Editing a nanobody against a rhodanese-like protein from Blastopirellula marina

A glutamine on one helix of the target is the most distinctive residue of this site, offering both its side chain and its backbone to the CDR3 loop of the starting nanobody. The target is a rhodanese-like domain-containing protein from Blastopirellula marina, and the sequence used may be just one domain of it. All structures and binding effects here are computed, not measured.

Target sequence: MQSINADQLKTRQNQGERLTLINTLSEASFESTRIPGSINIPLEKSDFEKRVEQTIGGKNQPVVLYCASADCHSSTKAAKRLEESGFTEVMDFEGGAKEWEEQGGHLAHAS

Starting nanobody: DVQLQASGGGSVQAGGSLRLSCVASQNVDSFILVGWYRQVPGSQRERVALILDDKAHYAGSVEGRFTISRDNAKNSIYLQMNNLKPEDSAVYYCRASSDGVYWGQGTQVTVSS

Co-folded model of the target and the binder:
């Protein structure tokens, strides 16, 4: 799997790529703080790999996983599981929501 | 074999509202994912809204304006579109997923300024 940082992610989005961003944390964490337009598929859900496949439209589609910060390992674990299941273009945004905001990105909040 | 029938498209002035409907040939709560996508000529089909595990997810461009819902008694999926903008003009497709991916035929939405 590949690592991707906030600058790389923004660059690819600015070039018109329609990357699916998946938040791997609990529903409660996602509702509290999330990157706008991202989709929540918690790593602990049964059939995680199938849910991701159906969401992105196939195992050959690009997917970016993220969680709260570089100290959160949920997205990295999820990326490894997807690769083991035959996903071919898995990117791990290890810096997560914290890095996104630090680099000027907007976060959506529940209140 | 799953059949999806989308309807409710039309022409509306900017600021207006439309409600899209999609009727499924089987129980809509049997799908892992249901949703709406849209496509303008020359572009890839883009995600508008999804229901996954009973939670709605929206593209950033429509959040706060569009609402996806489903009605299990009517085997239907809806997209309520409020405060429509010209950039929302597209062919809208409903989608359902389980062991396979199923698409409805498109319904045209045209928003005039």

Numbering runs sequentially along each chain, without an antibody scheme. The glutamine is target Gln54, and its helix also carries Lys50, Arg51 and Thr55, which meet the binder's CDR loops. CDR2 also reaches a target strand running from Ile39 to Ile41 and a helix bearing Glu27 and Phe30. The binder's framework adds salt bridges to target Arg18 and Arg34. Each design is built on and compared with the template, meaning the best sequence so far.

The sequence containing Leu50→Asn, in CDR2, is predicted to bind the target more loosely. Binder Leu50 only grazes target Ile39, yet with asparagine the nanobody cannot be placed reliably. So slight a contact hardly explains the loss, and the leucine may instead help support CDR2. The template is unchanged.

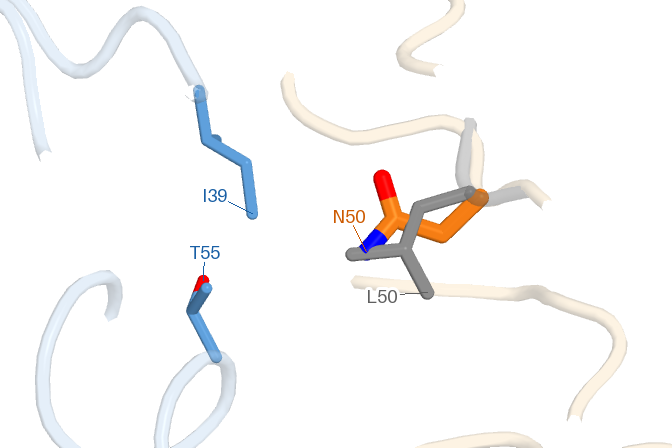
Leu50→Asn overlaid on the template's pose near target Ile39 and Thr55, with the old side chain gray, the new one orange and target residues blue. Each close-up shows one of several predicted models, with close polar atoms joined by dashes; only those that persist from model to model count as bonds in the text.

Asp53→Arg, also in CDR2, appears to impair predicted binding. The binder's aspartate lies against target Lys45 and Arg51 and forms a salt bridge with the latter. The variant has no dependable pose, plausibly because the edit brings a positive charge up to positive neighbors. Asp53 stays.

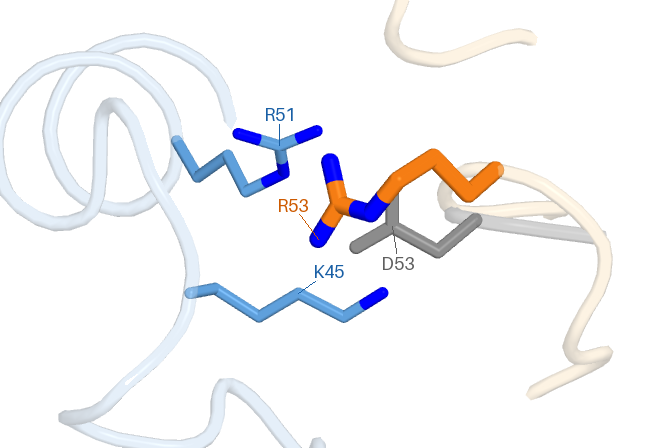
Asp53→Arg overlaid on the template's pose, with target Lys45 and Arg51.

Introduced into CDR1 of the template, Ile32→Ser loosens computed binding. The isoleucine rests against target Lys50, whose long hydrocarbon stem can partner a nonpolar side chain. Serine is probably too short and polar to cover it, and the variant's placement is uncertain. The edit is dropped.

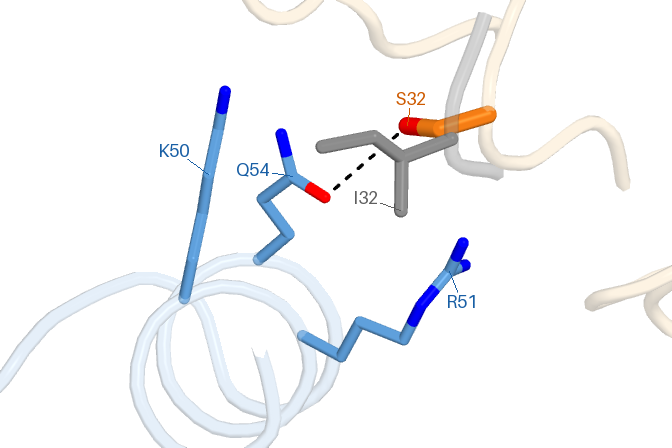
Ile32→Ser with target Lys50, Arg51 and Gln54.

Leu33→Ser, at the next CDR1 position, likely makes the nanobody a looser binder in the prediction. The leucine touches target Thr55, further along the same helix, while the serine variant finds no clear binding arrangement. Lost nonpolar bulk is a reasonable explanation, and the template keeps Leu33.

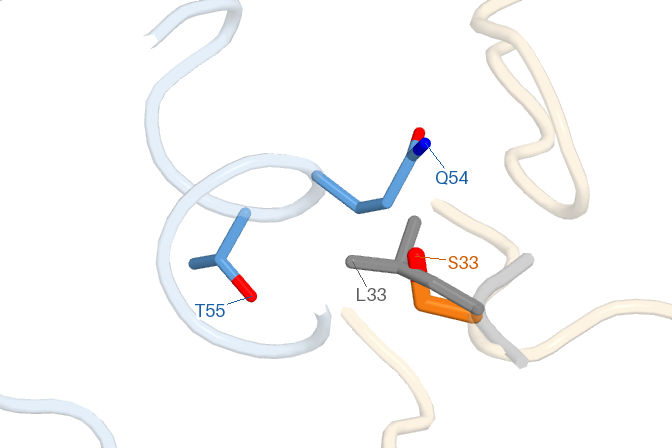
Leu33→Ser with target Gln54 and Thr55.

The sequence containing Arg95→Ser, in CDR3, is expected to bind more weakly. Binder Arg95 donates a hydrogen bond to the backbone of target Gln54. Serine can also donate, but presumably cannot reach that far, and no trustworthy pose emerges. The arginine is retained.

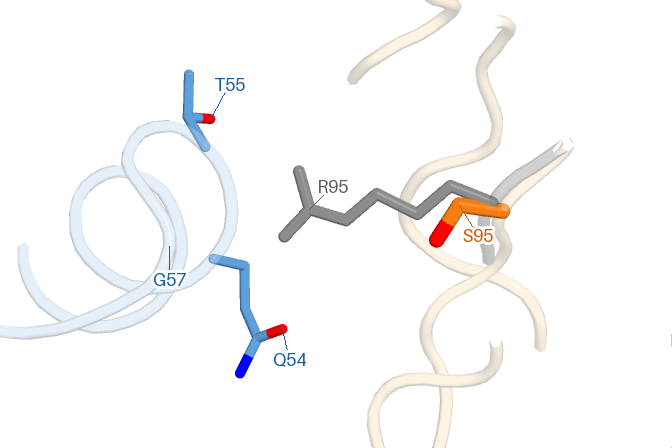
Arg95→Ser overlaid on the template's pose, with target Gln54, Thr55 and Gly57.

Lys55→Arg, in CDR2, appears to improve predicted binding. The lysine lies against target Glu27 and forms a salt bridge with it. Arginine preserves that pairing and also reaches target Asn40, hydrogen bonding to both its side chain and its backbone. The broad guanidinium group seems able to serve the helix and the strand at once. This design becomes the template.

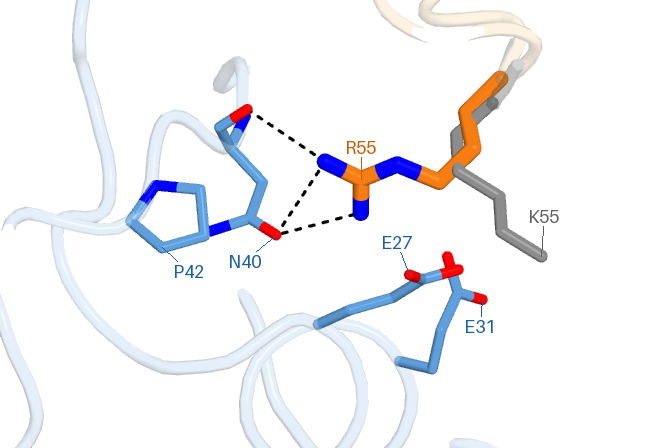
Lys55→Arg with target Glu27, Glu31, Asn40 and Pro42.

Built into that template, Arg55→Ser greatly loosens modelled binding. Where arginine links target Glu27 and Asn40, serine offers neither charge nor reach, and the complex is no longer well defined. Taken with the lysine result, this suggests that the position needs a long, positive side chain. Arg55 stays.

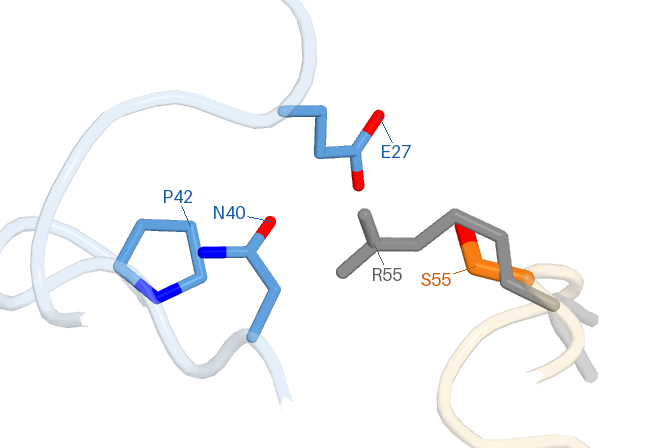
Arg55→Ser with target Glu27, Asn40 and Pro42.

Leu33→Ala in CDR1 and Arg95→Tyr in CDR3 together likely make a far looser binder, as computed. They replace the residues touching target Thr55 and the Gln54 backbone, and the pose becomes unreliable. Alanine gives up bulk and tyrosine gives up charge and flexibility, but their separate effects are unknown. Neither edit is carried forward.

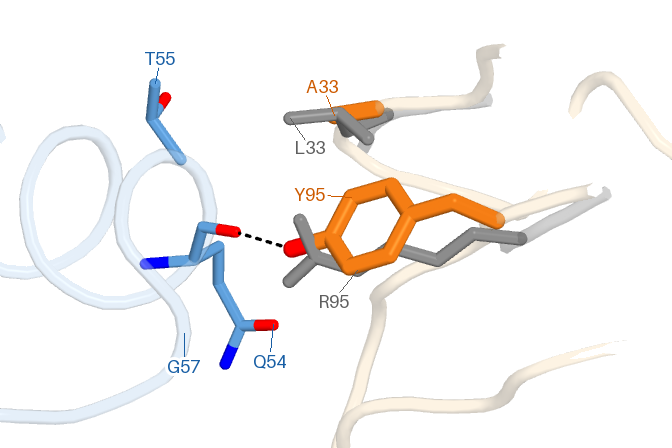
Leu33→Ala and Arg95→Tyr with target Gln54, Thr55 and Gly57.

The sequence containing Ile32→Met in CDR1 and Ser98→Asp in CDR3 is predicted to bind more tightly. Isoleucine touches only target Lys50, whereas the longer, unbranched methionine lies along Lys50, Arg51 and Gln54. Asp98 keeps the hydrogen bond that Ser98 makes to Gln54 through the binder's backbone. Its negative charge may suit this positive helix, although it forms no salt bridge.

Elsewhere, binder Arg47 gains a hydrogen bond to target Thr20, binder Leu33 leaves Thr55, and binder Ser97 fits less closely against Gln54. The methionine's wider contact is a tempting explanation, but neither edit is tested alone, so the credit belongs to the pair. Both enter the template.

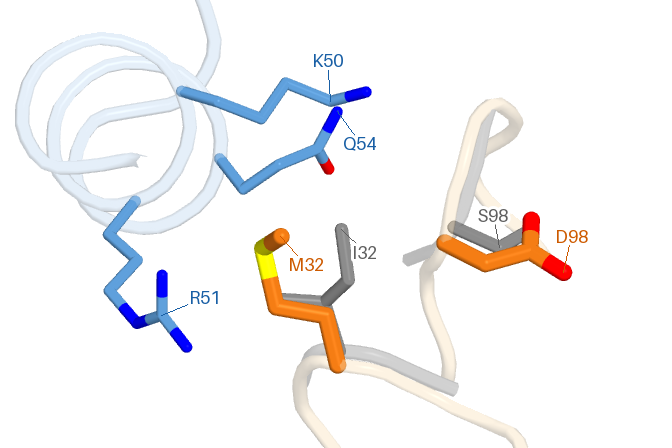
Ile32→Met and Ser98→Asp with target Lys50, Arg51 and Gln54.

Ser97→His, in CDR3, appears to impair computed binding. Histidine keeps the serine's hydrogen bond to target Gln54 and presses against that residue as well. However, binder Asp98 loses its backbone bond to Gln54, binder Asp99 loses its salt bridge to target Lys50, and binder Arg55 loses its bond to the target Asn40 backbone. The larger ring may displace its neighbors, so that a local gain costs more elsewhere. Ser97 is kept.

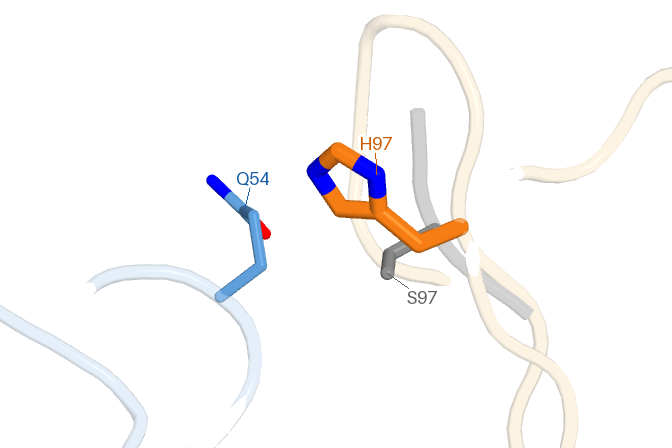
Ser97→His with target Gln54.

Placed in CDR2 of the template, Leu52→Phe sharply loosens predicted binding. The leucine makes a hydrophobic contact with target Ile41 on the strand. Phenylalanine is also hydrophobic, yet it yields no convincing pose, which suggests that the space cannot take a broad, rigid ring. The template stands.

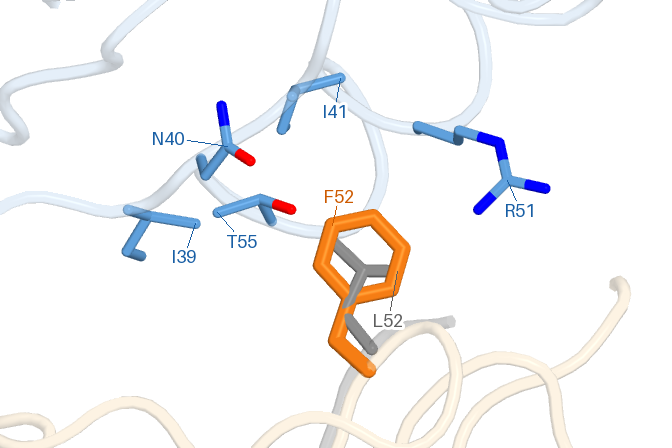
Leu52→Phe with target Ile39, Asn40, Ile41, Arg51 and Thr55.

Met32→Tyr in CDR1 with Ser97→Glu in CDR3 likely makes the nanobody a much looser binder in the prediction. The template's methionine follows target Lys50, Arg51 and Gln54, and its serine hydrogen bonds to Gln54. With both replaced, the binder's position is uncertain. Crowding around the glutamine is possible, but either edit could be responsible, and both are dropped.

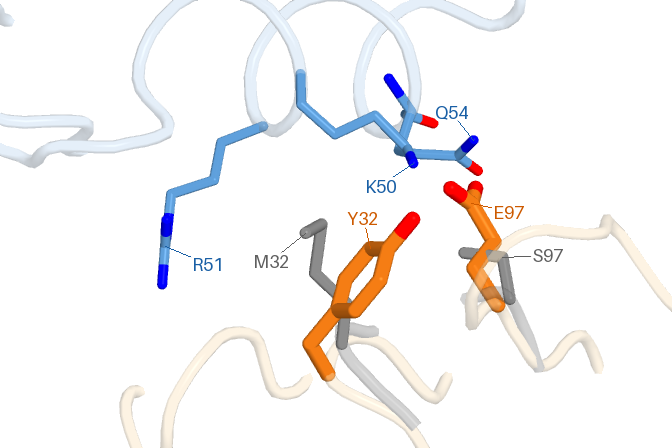
Met32→Tyr and Ser97→Glu overlaid on the template's pose, with target Lys50, Arg51 and Gln54.

The sequence containing Leu52→Tyr is expected to bind far more loosely. No reliable arrangement replaces the leucine's contact with target Ile41. Tyrosine probably shares phenylalanine's problem of shape, and it brings a hydroxyl to a nonpolar partner as well. Leu52 remains.

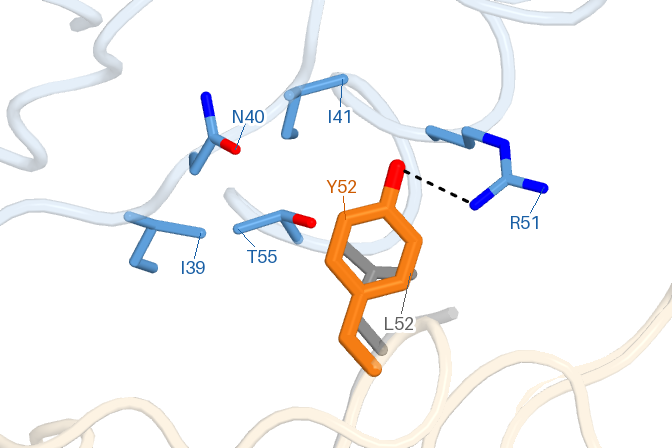
Leu52→Tyr with target Ile39, Asn40, Ile41, Arg51 and Thr55.

His57→Ile, in CDR2, appears to impair predicted binding severely. The binder's histidine sits against target Phe30 and Ile39 and hydrogen bonds to the backbone of Asn40. Isoleucine gives up both that bond and the flat ring, and the variant does not settle into a clear pose. This design alone cannot tell which loss matters, and it is set aside.

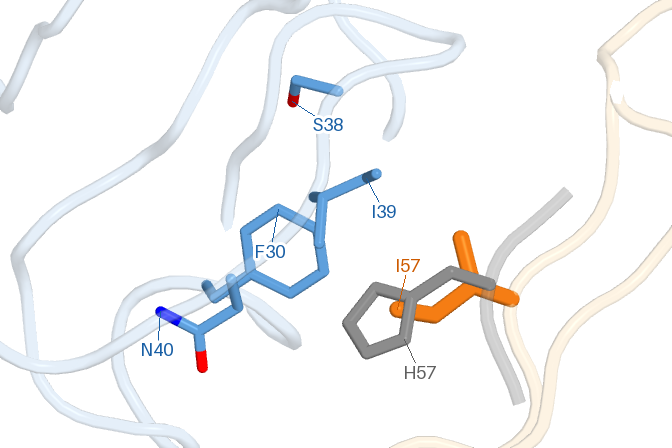
His57→Ile with target Phe30, Ser38, Ile39 and Asn40.

Introduced into the current template, which carries Met32, Arg55 and Asp98, Arg95→Ser loosens modelled binding. The arginine's hydrogen bond to the target Gln54 backbone disappears, and serine makes no lasting contact with the target. This agrees with the same edit on the starting sequence and supports the idea that reach matters here. Arg95 is again retained.

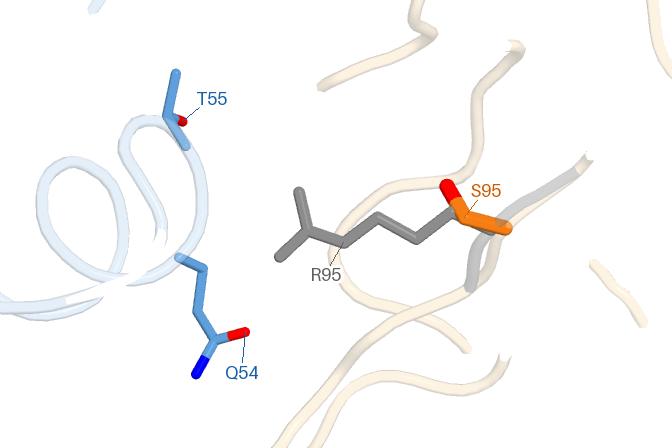
Arg95→Ser with target Gln54 and Thr55.

Leu52→Lys likely makes a far looser binder than the template, as computed. It puts a charge where leucine meets hydrophobic target Ile41, with the positive target Arg51 nearby. The pose is too uncertain to show what the lysine does, but burying that charge would be costly. The edit is not kept.

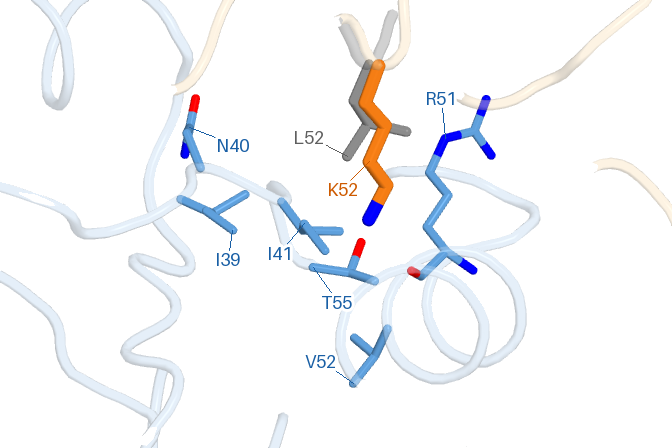
Leu52→Lys overlaid on the template's pose, with target Ile39, Asn40, Ile41, Arg51, Val52 and Thr55.

The sequence containing Leu52→Gly is predicted to bind much more weakly. Glycine leaves no side chain to meet target Ile41 and may make CDR2 floppier, and again no dependable pose results. Since rings, a charge and the removal of the side chain all fare badly, the position seems to need both leucine's size and its nonpolar character. The template is unchanged.

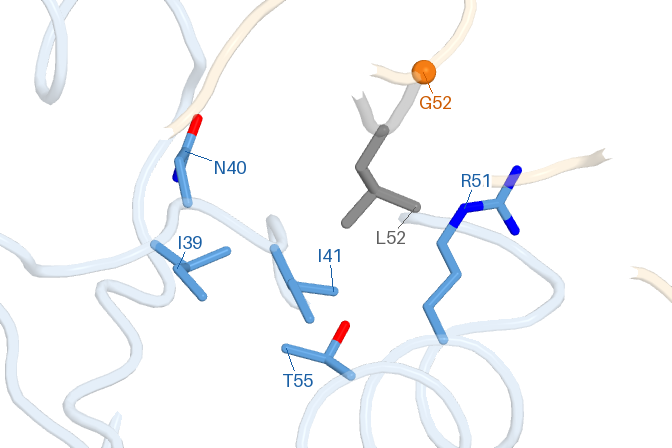
Leu52→Gly overlaid on the template's pose, with target Ile39, Asn40, Ile41, Arg51 and Thr55.

Asp53→Asn appears to impair computed binding greatly. Asparagine still lies against target Arg51, but a neutral hydrogen bond replaces the salt bridge. Binder Arg55 also loses its hold on target Asn40 and picks up a salt bridge with target Glu31. Because the amide is nearly the same shape as the acid, and arginine also does worse here, the negative charge is probably what counts. Asp53 stays.

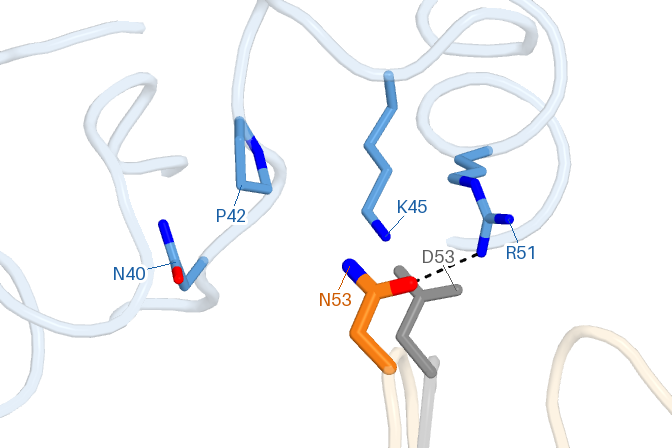
Asp53→Asn with target Asn40, Pro42, Lys45 and Arg51.

Built into the template, His57→Phe tightens predicted binding. Phenylalanine keeps the contacts with target Phe30 and Ile39 and rests against Asn40, giving up histidine's hydrogen bond to that backbone. Binder Arg55 also loses its bond to the Asn40 backbone, and binder Glu63 loses its salt bridge to target Arg34. A gain despite these losses, set beside the isoleucine result, suggests that a flat aromatic face matters more here than either the hydrogen bond or hydrophobicity alone. The edit is carried forward.

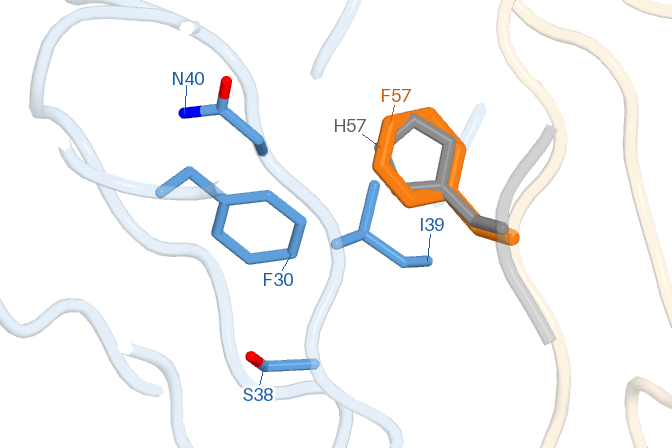
His57→Phe with target Phe30, Ser38, Ile39 and Asn40.

The best design overall combines Ile32→Met, Lys55→Arg, His57→Phe and Ser98→Asp. It is predicted to bind far better than the starting nanobody, with a confidently modelled interface.

Final sequence: DVQLQASGGGSVQAGGSLRLSCVASQNVDSFMLVGWYRQVPGSQRERVALILDDRAFYAGSVEGRFTISRDNAKNSIYLQMNNLKPEDSAVYYCRASDDGVYWGQGTQVTVSS

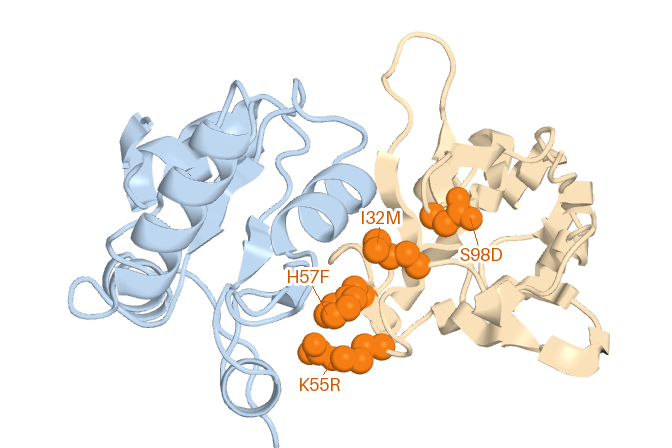
The whole final complex, with the target pale blue, the binder pale orange and the side chains that differ from the start as orange spheres.

The predictions favor a CDR2 matched closely to the target in shape and charge. That means leucine at binder position 52 against target Ile41, an acid at 53 beside Lys45 and Arg51, arginine at 55 spanning Glu27 and Asn40, and phenylalanine at 57 against Phe30 and Ile39. Leu50 is worth keeping despite its minimal contact.

Along the target's Gln54 helix, they favor sizable nonpolar side chains at binder positions 32 and 33, a far-reaching arginine at 95 and a small serine at 97. Met32 and Asp98 are supported only as a pair. Binder Asp99 pairs with target Lys50, and framework Glu46 and Arg47 hold target Arg18, Gly37 and Ile39, though these binder positions are untested.

The predictions disfavor rings, lysine or glycine at binder position 52, loss of the negative charge at 53, isoleucine at 57, histidine at 97, and shortening 32, 33, 55 or 95 to serine. An added contact is no guarantee of a gain, so each edit is best judged by what happens across the whole interface.